# Designing a minibinder for a Nocardiopsis TIGR03086 family protein

Target, a TIGR03086 family protein from Nocardiopsis: MVSENTVYSALDFTAGKIRGIGDVPLTASTPCTEWNLGQVLNHMINALDLMGRGLAGEGIDRASLDPEATAATPISGAPEAAFAAAAARARTVFADPGIWDRELTGAFSGDCARDVAGVVVGDVTAHGWDIARATGQDETVPEPLVDEAYAFARGFLRPELRGALFGPEVQLGPDATKTRQLMAFLGRQP

Starting minibinder, 88 residues: MKKNRELSFMERKVYRFIKNSGDPEVYSIFQKSPDINSIESLVDFLSKLPSKEFKIDILMSIGILYSKFPPYKSGYRYFKKKIKKFKK

Folding the sequences together gives this model.
Amino acid sequence: MVSENTVYSALDFTAGKIRGIGDVPLTASTPCTEWNLGQVLNHMINALDLMGRGLAGEGIDRASLDPEATAATPISGAPEAAFAAAAARARTVFADPGIWDRELTGAFSGDCARDVAGVVVGDVTAHGWDIARATGQDETVPEPLVDEAYAFARGFLRPELRGALFGPEVQLGPDATKTRQLMAFLGRQP
Amino acid sequence: MKKNRELSFMERKVYRFIKNSGDPEVYSIFQKSPDINSIESLVDFLSKLPSKEFKIDILMSIGILYSKFPPYKSGYRYFKKKIKKFKK
Repeated sequence: MVSENTVYSALDFTAGKIRGIGDVPLTASTPCTEWNLGQVLNHMINALDLMGRGLAGEGIDRASLDPEATAATPISGAPEAAFAAAAARARTVFADPGIWDRELTGAFSGDCARDVAGVVVGDVTAHGWDIARATGQDETVPEPLVDEAYAFARGFLRPELRGALFGPEVQLGPDATKTRQLMAFLGRQP
Repeated sequence: MKKNRELSFMERKVYRFIKNSGDPEVYSIFQKSPDINSIESLVDFLSKLPSKEFKIDILMSIGILYSKFPPYKSGYRYFKKKIKKFKK
């Protein structure tokens, strides 16, 4: 079950990949074939910021979470600093043990915090991997995080949804690492 | 009466919207409906409801979470198409 430590692990993994971008241009291609590196960073950081604000009870326009909007909205300042600010808010939100019993409102009305946390973990981890692939960094998702993200993903992305909502799972050989299994399940070509 | 099994993510979402609305007719429709395990079963359920705004709110709420994990885009485009169906 996704926990606050799962969220922290996802944030740490992806913060490391952002620090390692170096001089790779933001126009670089990524595994998200519709998005370059800058657009992946925009989407992930803007989505994390908005989701953290919504979990904290701030009024968030649900349309602002549209991935076309988040990818198109430039982040303020350097990606590392922008991610750190959004991540700090998420850490504060999930450090409150009351979050797991809180009635969510506004944009997340009808959601439980556990499901929203799982989506945050999945989004941040997958885009951390996209950044690592796009920039030639170590792609390995640490075992506690990879197992927890995959367990959530299997419950959230049930087989009945693939035909209508997203594409088929990418097939892998029998010796695929856990990281590659997770990313293939998430519709990437690992 | 609630269904006899653990609710899916979509069913939990639908249930909480219904609970917050306080509408006993909508609650009765939910209890009598087939399991909501797929997009088609969700759309079929929502077609039974009288309020356009309520249907749109549920679809938007579900679509946002599916648009983030794992296909960041295709899920939300799919839900936007379904929302247009209910705006008429």

The target's site combines a hydrophobic patch (V119, F152, F156, L161, L165, F166, L186) with charged residues, including E34, R62, D66, E68, D111 and D115. All structures and effects on binding here come from a computer model's assessment of the interface, and none is measured. Each round mutates the parent, the best binder so far.

## Helix 4 and the charged contacts

Round 1 changes S to T at position 61, in helix 4, where serine grazes target R62, S109 and D111. How would you characterise the impact on the bound state?

It is predicted to be greatly destabilised, so the parent stays. No reliable pose emerges, though threonine's branched side chain may suit this helical position poorly.

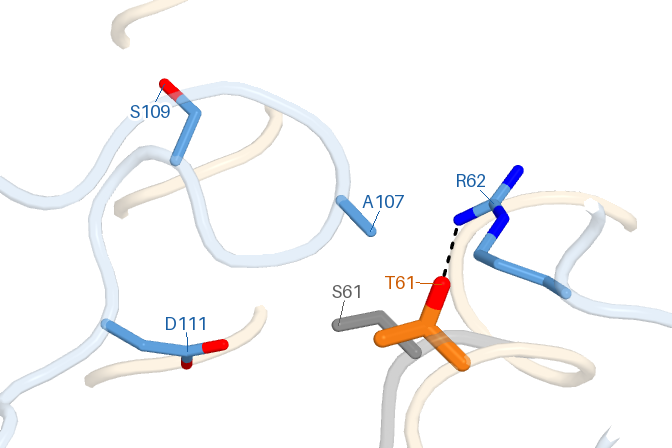
S to T at position 61, with the old side chain gray, the new one orange, and target R62, S109 and D111 blue. Throughout, dashed lines are the polar contacts of just the one model drawn; the text follows the consensus of the predictions, so the two can differ.

Round 2 combines K to R at position 13 with K to N at position 80. The first lysine forms a salt bridge with target D111, the second with target D66 and E68. What is the binding outcome?

Predicted binding is impaired, and both mutations are dropped. The binder cannot be placed confidently. Losing a charge beside two acids may matter, but neither mutation is tested alone.

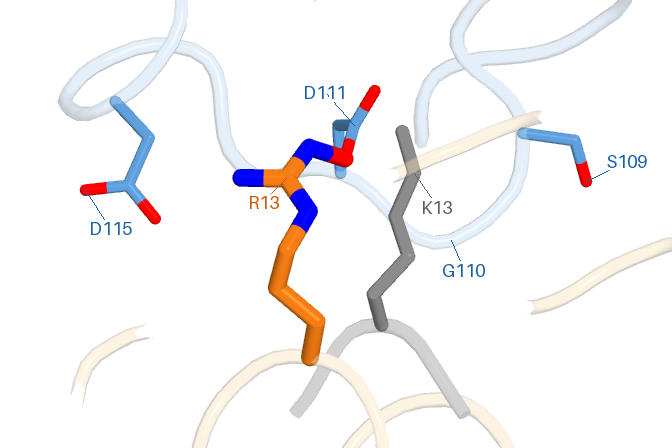
K to R at position 13, near target D111 and D115.

Round 3 changes K to P at position 73, in helix 5. The lysine lies against target E34, P67 and E68, pairing its charge with the first. Does this help, hurt or prove neutral?

It helps predicted binding and enters the parent. Proline gives up the salt bridge and rests on target E34, W35 and E68, while binder P70 and P71 gain contacts with target F166 and C32, respectively. Its rigid ring may steady the preceding loop.

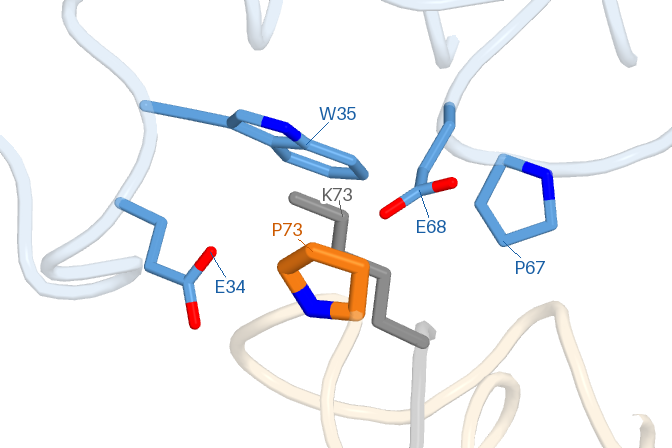
K to P at position 73, beside target E34, W35, P67 and E68.

## The hydrophobic patch and its borders

Round 4 changes F to Y at position 69, whose ring sits among target V119, G122, F152, F156, F166 and L186. Gain, loss or wash?

A predicted loss, so phenylalanine stays. Tyrosine hydrogen-bonds to the backbone of target G118 and trades target F166 for L157. The new bond may not repay the cost of burying a hydroxyl.

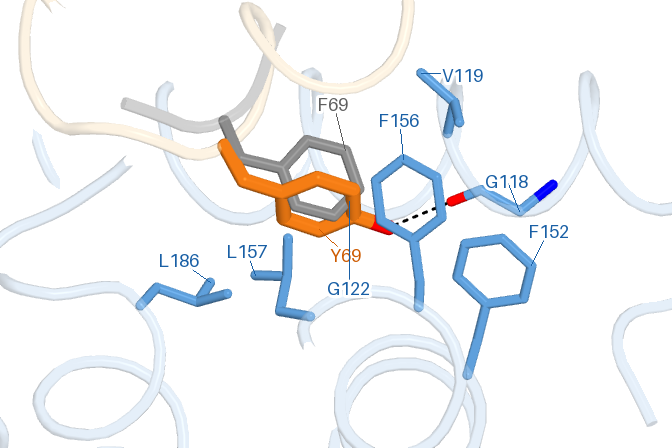
F to Y at position 69, among target G118, V119, F152 and F156.

Round 5 pairs I to E at position 39 with P to G at position 71. Isoleucine contacts target L161 and L165; proline contacts target C32, G187 and R188. What happens to the strength of the complex?

The modelled complex weakens, and the pair is discarded. Both new residues make only glancing contact. Lost hydrophobic packing, a looser loop or both could be responsible.

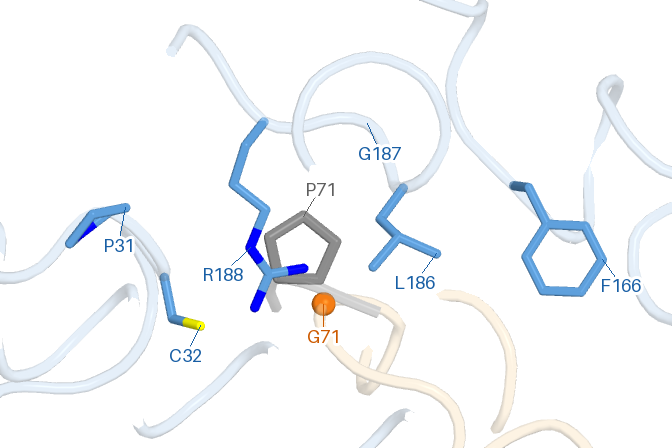
P to G at position 71, near target C32, G187 and R188.

Round 6 changes L to R at position 65, which rests on target V119. How is the bound state affected?

It is essentially unaltered in the prediction, and the parent stands. Arginine keeps that contact and forms a salt bridge with target D111, but binder K68 loses a hydrogen bond to the backbone of target L65. The effects may cancel.

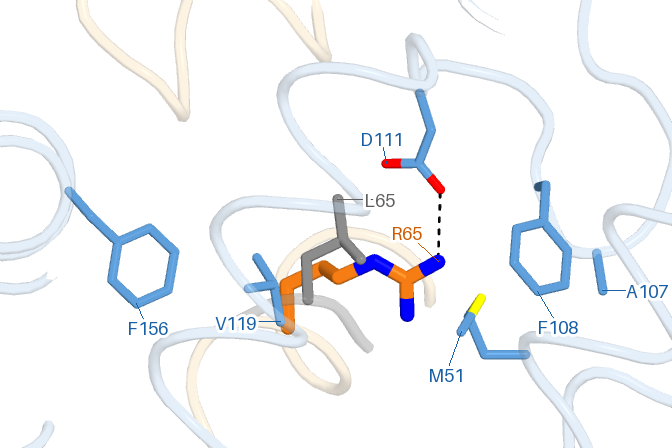
L to R at position 65, near target D111, V119 and F156.

Round 7 makes S to G at position 38 and Y to R at position 76. Serine brushes target E160 and L161, while tyrosine lies on target D66 and P67. How would you characterise the binding outcome?

Predicted binding is severely impaired, and neither mutation is kept. With no dependable pose, lost aromatic packing and added loop flexibility are only possible explanations.

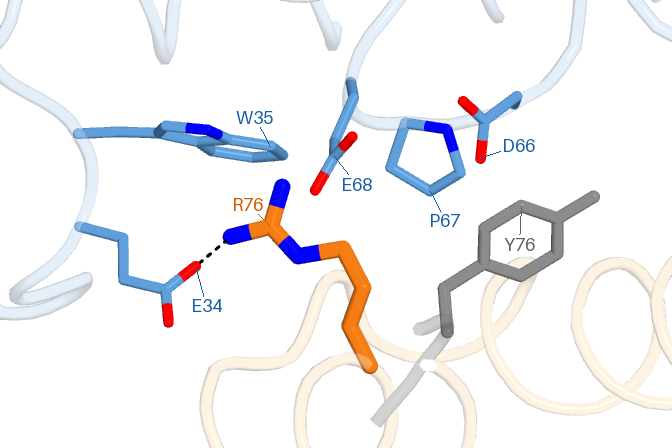
Y to R at position 76, beside target D66, P67 and E68.

Round 8 combines L to A at position 65 with F to I at position 69. Both old residues touch target V119, and the phenylalanine also reaches target F152, F156, F166 and L186. Helpful, harmful or neutral?

The pair helps predicted binding greatly and is carried forward. Alanine makes little contact, isoleucine fits against target G122, D123, F156 and L186, and binder F9 gains target V119 and F152. Smaller side chains may let helix 1 settle onto the patch, although neither mutation can be credited alone.

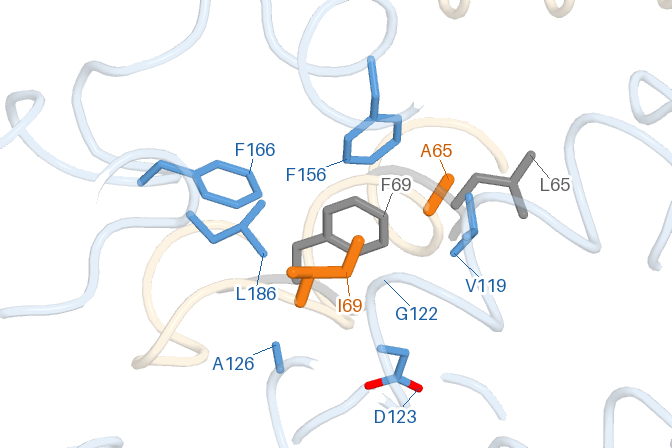
L to A at position 65 and F to I at position 69, with target V119, G122, D123, F156 and L186.

## Helix 4 and the following loop

Round 9 changes M to E at position 60, which leans on target R62. Is that a gain, a loss or a wash?

A predicted wash, so methionine remains. Glutamate keeps the contact and adds a salt bridge, perhaps only offsetting the cost of shedding water from both charges.

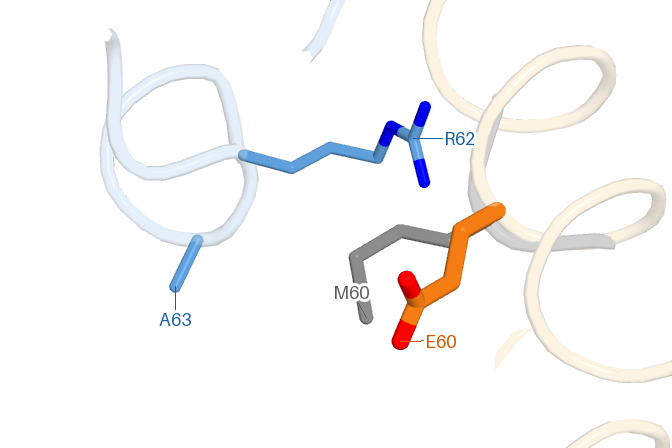
M to E at position 60, beside target R62 and A63.

Round 10 changes P to S at position 70, a loop residue touching target F166. What does this do to the strength of the complex?

It strengthens the modelled complex and joins the parent. Serine contacts target L165 and F166, hydrogen-bonding to the former's backbone, and binder Y66 and P71 also reach target F166. Serine can donate a hydrogen bond where proline cannot, which may seat the loop better.

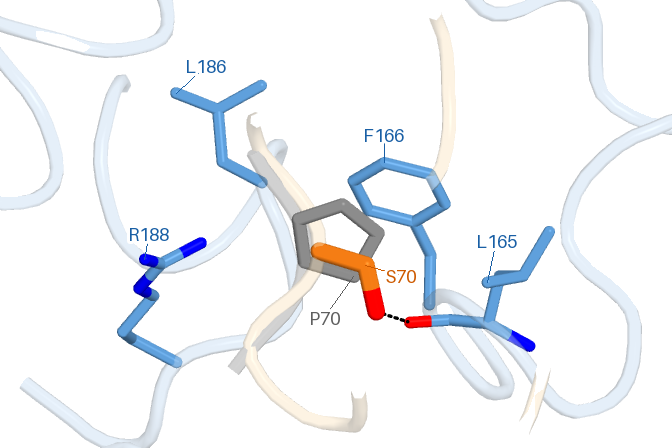
P to S at position 70, near target L165 and F166.

## The rim and outer surface

Round 11 changes P to K at position 24, in helix 2, which has no consistent target contact. What is the impact on the bound state?

It is predicted to be about the same, and proline stays. Lysine finds no steady partner either, which probably explains the result.

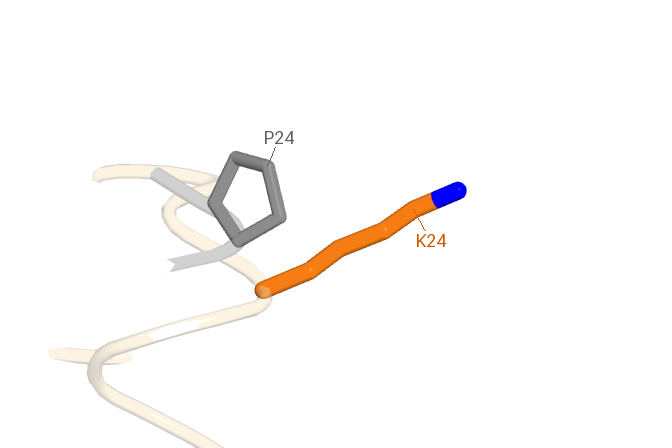
P to K at position 24, with no target residue near enough to draw.

Round 12 changes S to K at position 74, where serine hydrogen-bonds to target E34. How does binding fare?

Computed binding is essentially unchanged, so the parent stands. Lysine forms a salt bridge with the same glutamate, apparently an even trade for the hydrogen bonding.

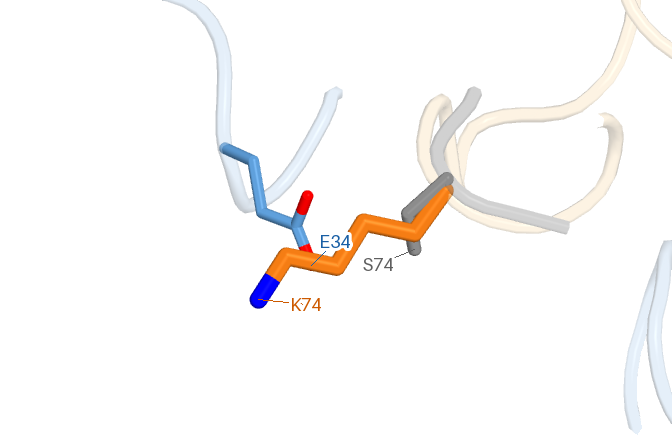
S to K at position 74, beside target E34.

Round 13 repeats M to E at position 60 in the parent carrying S70, where methionine touches target R62 and A63. Does it help, hurt or make no difference?

It hurts predicted binding badly and is rejected. The salt bridge to target R62 forms again, but contact with target A63 goes, and binder P73 leaves target P67. Methionine may matter more in this parent, though these small changes hardly explain so large a drop.

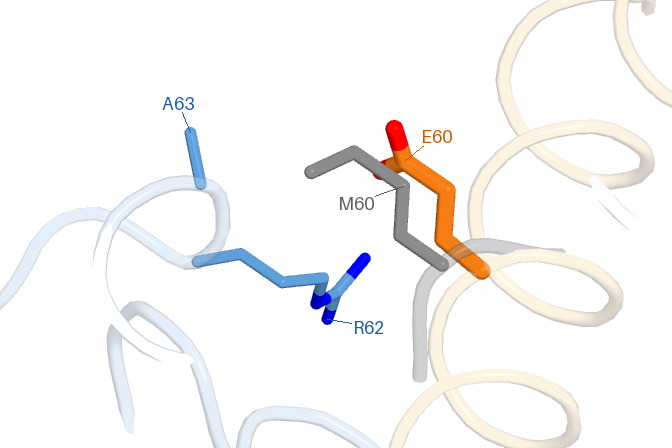
M to E at position 60, with target R62 and A63.

Round 14 changes I to A at position 39, which now only skims target L161. Gain, loss or wash?

A wash in the prediction, and isoleucine is retained. Alanine skims the same residue, suggesting that there is little packing to lose.

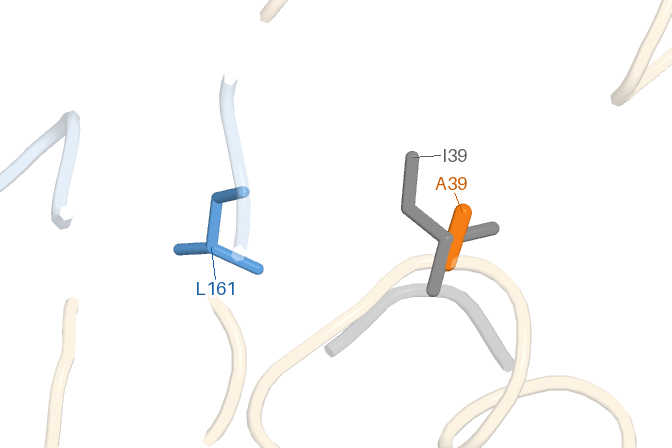
I to A at position 39, near target L161.

## Positions 60 and 61 and the loop before helix 5

Round 15 pairs S to K at position 61 with Y to N at position 72. Serine lightly touches target R62, S109 and D111; tyrosine rests on target F166. How does the strength of the complex respond?

It is predicted to fall, so both mutations are dropped. Lysine merely grazes target G106, A107 and S109, and asparagine leaves target F166 for faint contact with E34. Losing the ring may contribute, as may binder F17 and I64 losing target S109 and R62, respectively.

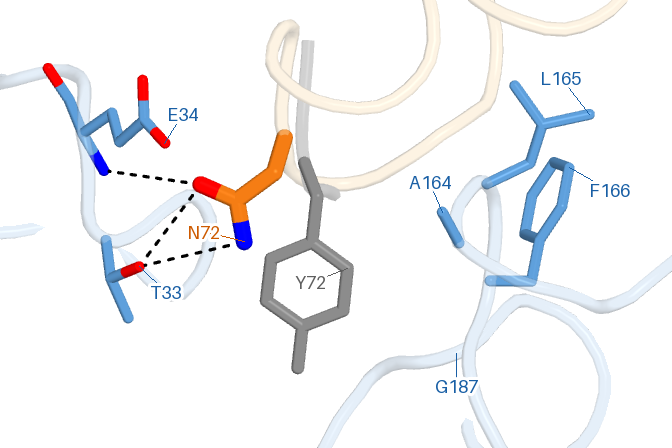
Y to N at position 72, near target E34, L165 and F166.

Round 16 combines M to E at position 60 with S to K at position 61. Methionine lies against target R62 and A63, while serine brushes target R62, S109 and D111. What becomes of the bound state?

It is destabilised in the model, and the parent stays. Glutamate pairs with target R62. Lysine hydrogen-bonds to the backbone of target S109 but brings its positive charge near that arginine, and binder F17 loses target S109 and G110. Repulsion and lost packing may outweigh the new bonds.

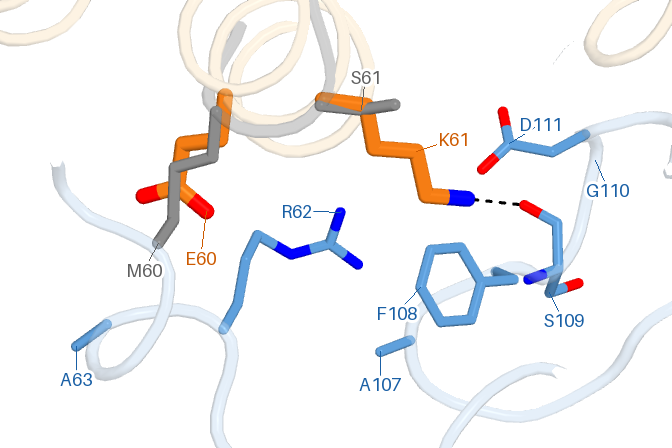
M to E at position 60 and S to K at position 61, near target R62, A63, S109 and G110.

Round 17 changes Y to P at position 72, replacing the ring that meets target F166. What is the outcome for binding?

Predicted binding is greatly impaired, so tyrosine remains. Proline contacts target C32 and W35 instead, binder I69 loses target F166, and binder S70 loses its hydrogen bond to target L165. As with asparagine, the aromatic contact disappears, and proline may also distort the loop.

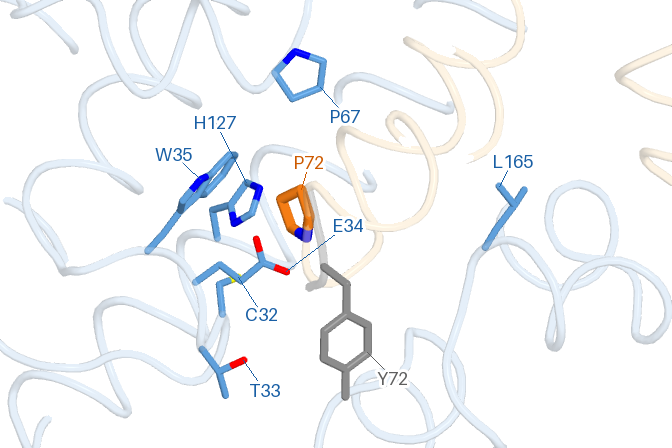
Y to P at position 72, near target C32, W35 and L165.

## The whole interface

The best design comes from round 10 and is predicted to bind far better than the start. It carries L to A at position 65, F to I at position 69, P to S at position 70 and K to P at position 73.

Final sequence: MKKNRELSFMERKVYRFIKNSGDPEVYSIFQKSPDINSIESLVDFLSKLPSKEFKIDILMSIGIAYSKISPYPSGYRYFKKKIKKFKK

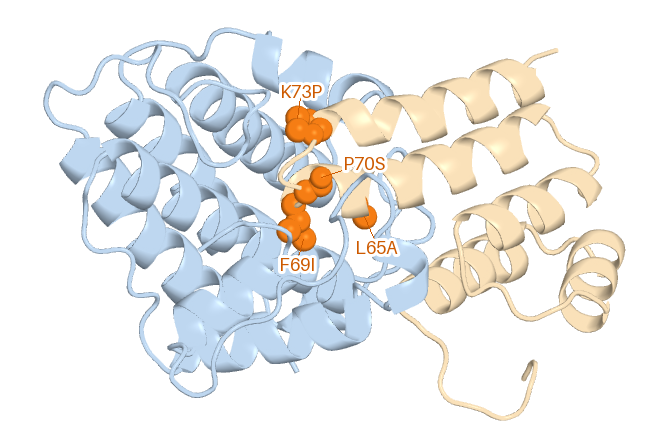
The final complex, with the target pale blue, the binder pale orange and the side chains that differ from the start as orange spheres.

The predictions favor covering the target's hydrophobic patch with binder F9, Y66 and an aliphatic I69, the last paired with a small residue at position 65. Further along the binder, they favor a small hydrogen-bond donor at 70, an aromatic ring at 72 and proline at 73, with P71 retained. At the rim, binder R12, K13, R16, R77 and K80 supply positive charge to the target's acids, while binder M60 and Y76 provide packing.

The predictions disfavor threonine at binder position 61, tyrosine at 69, proline at 72 and, with S70 present, glutamate at 60. Across these designs they reward close packing and a well-seated loop more than an extra salt bridge.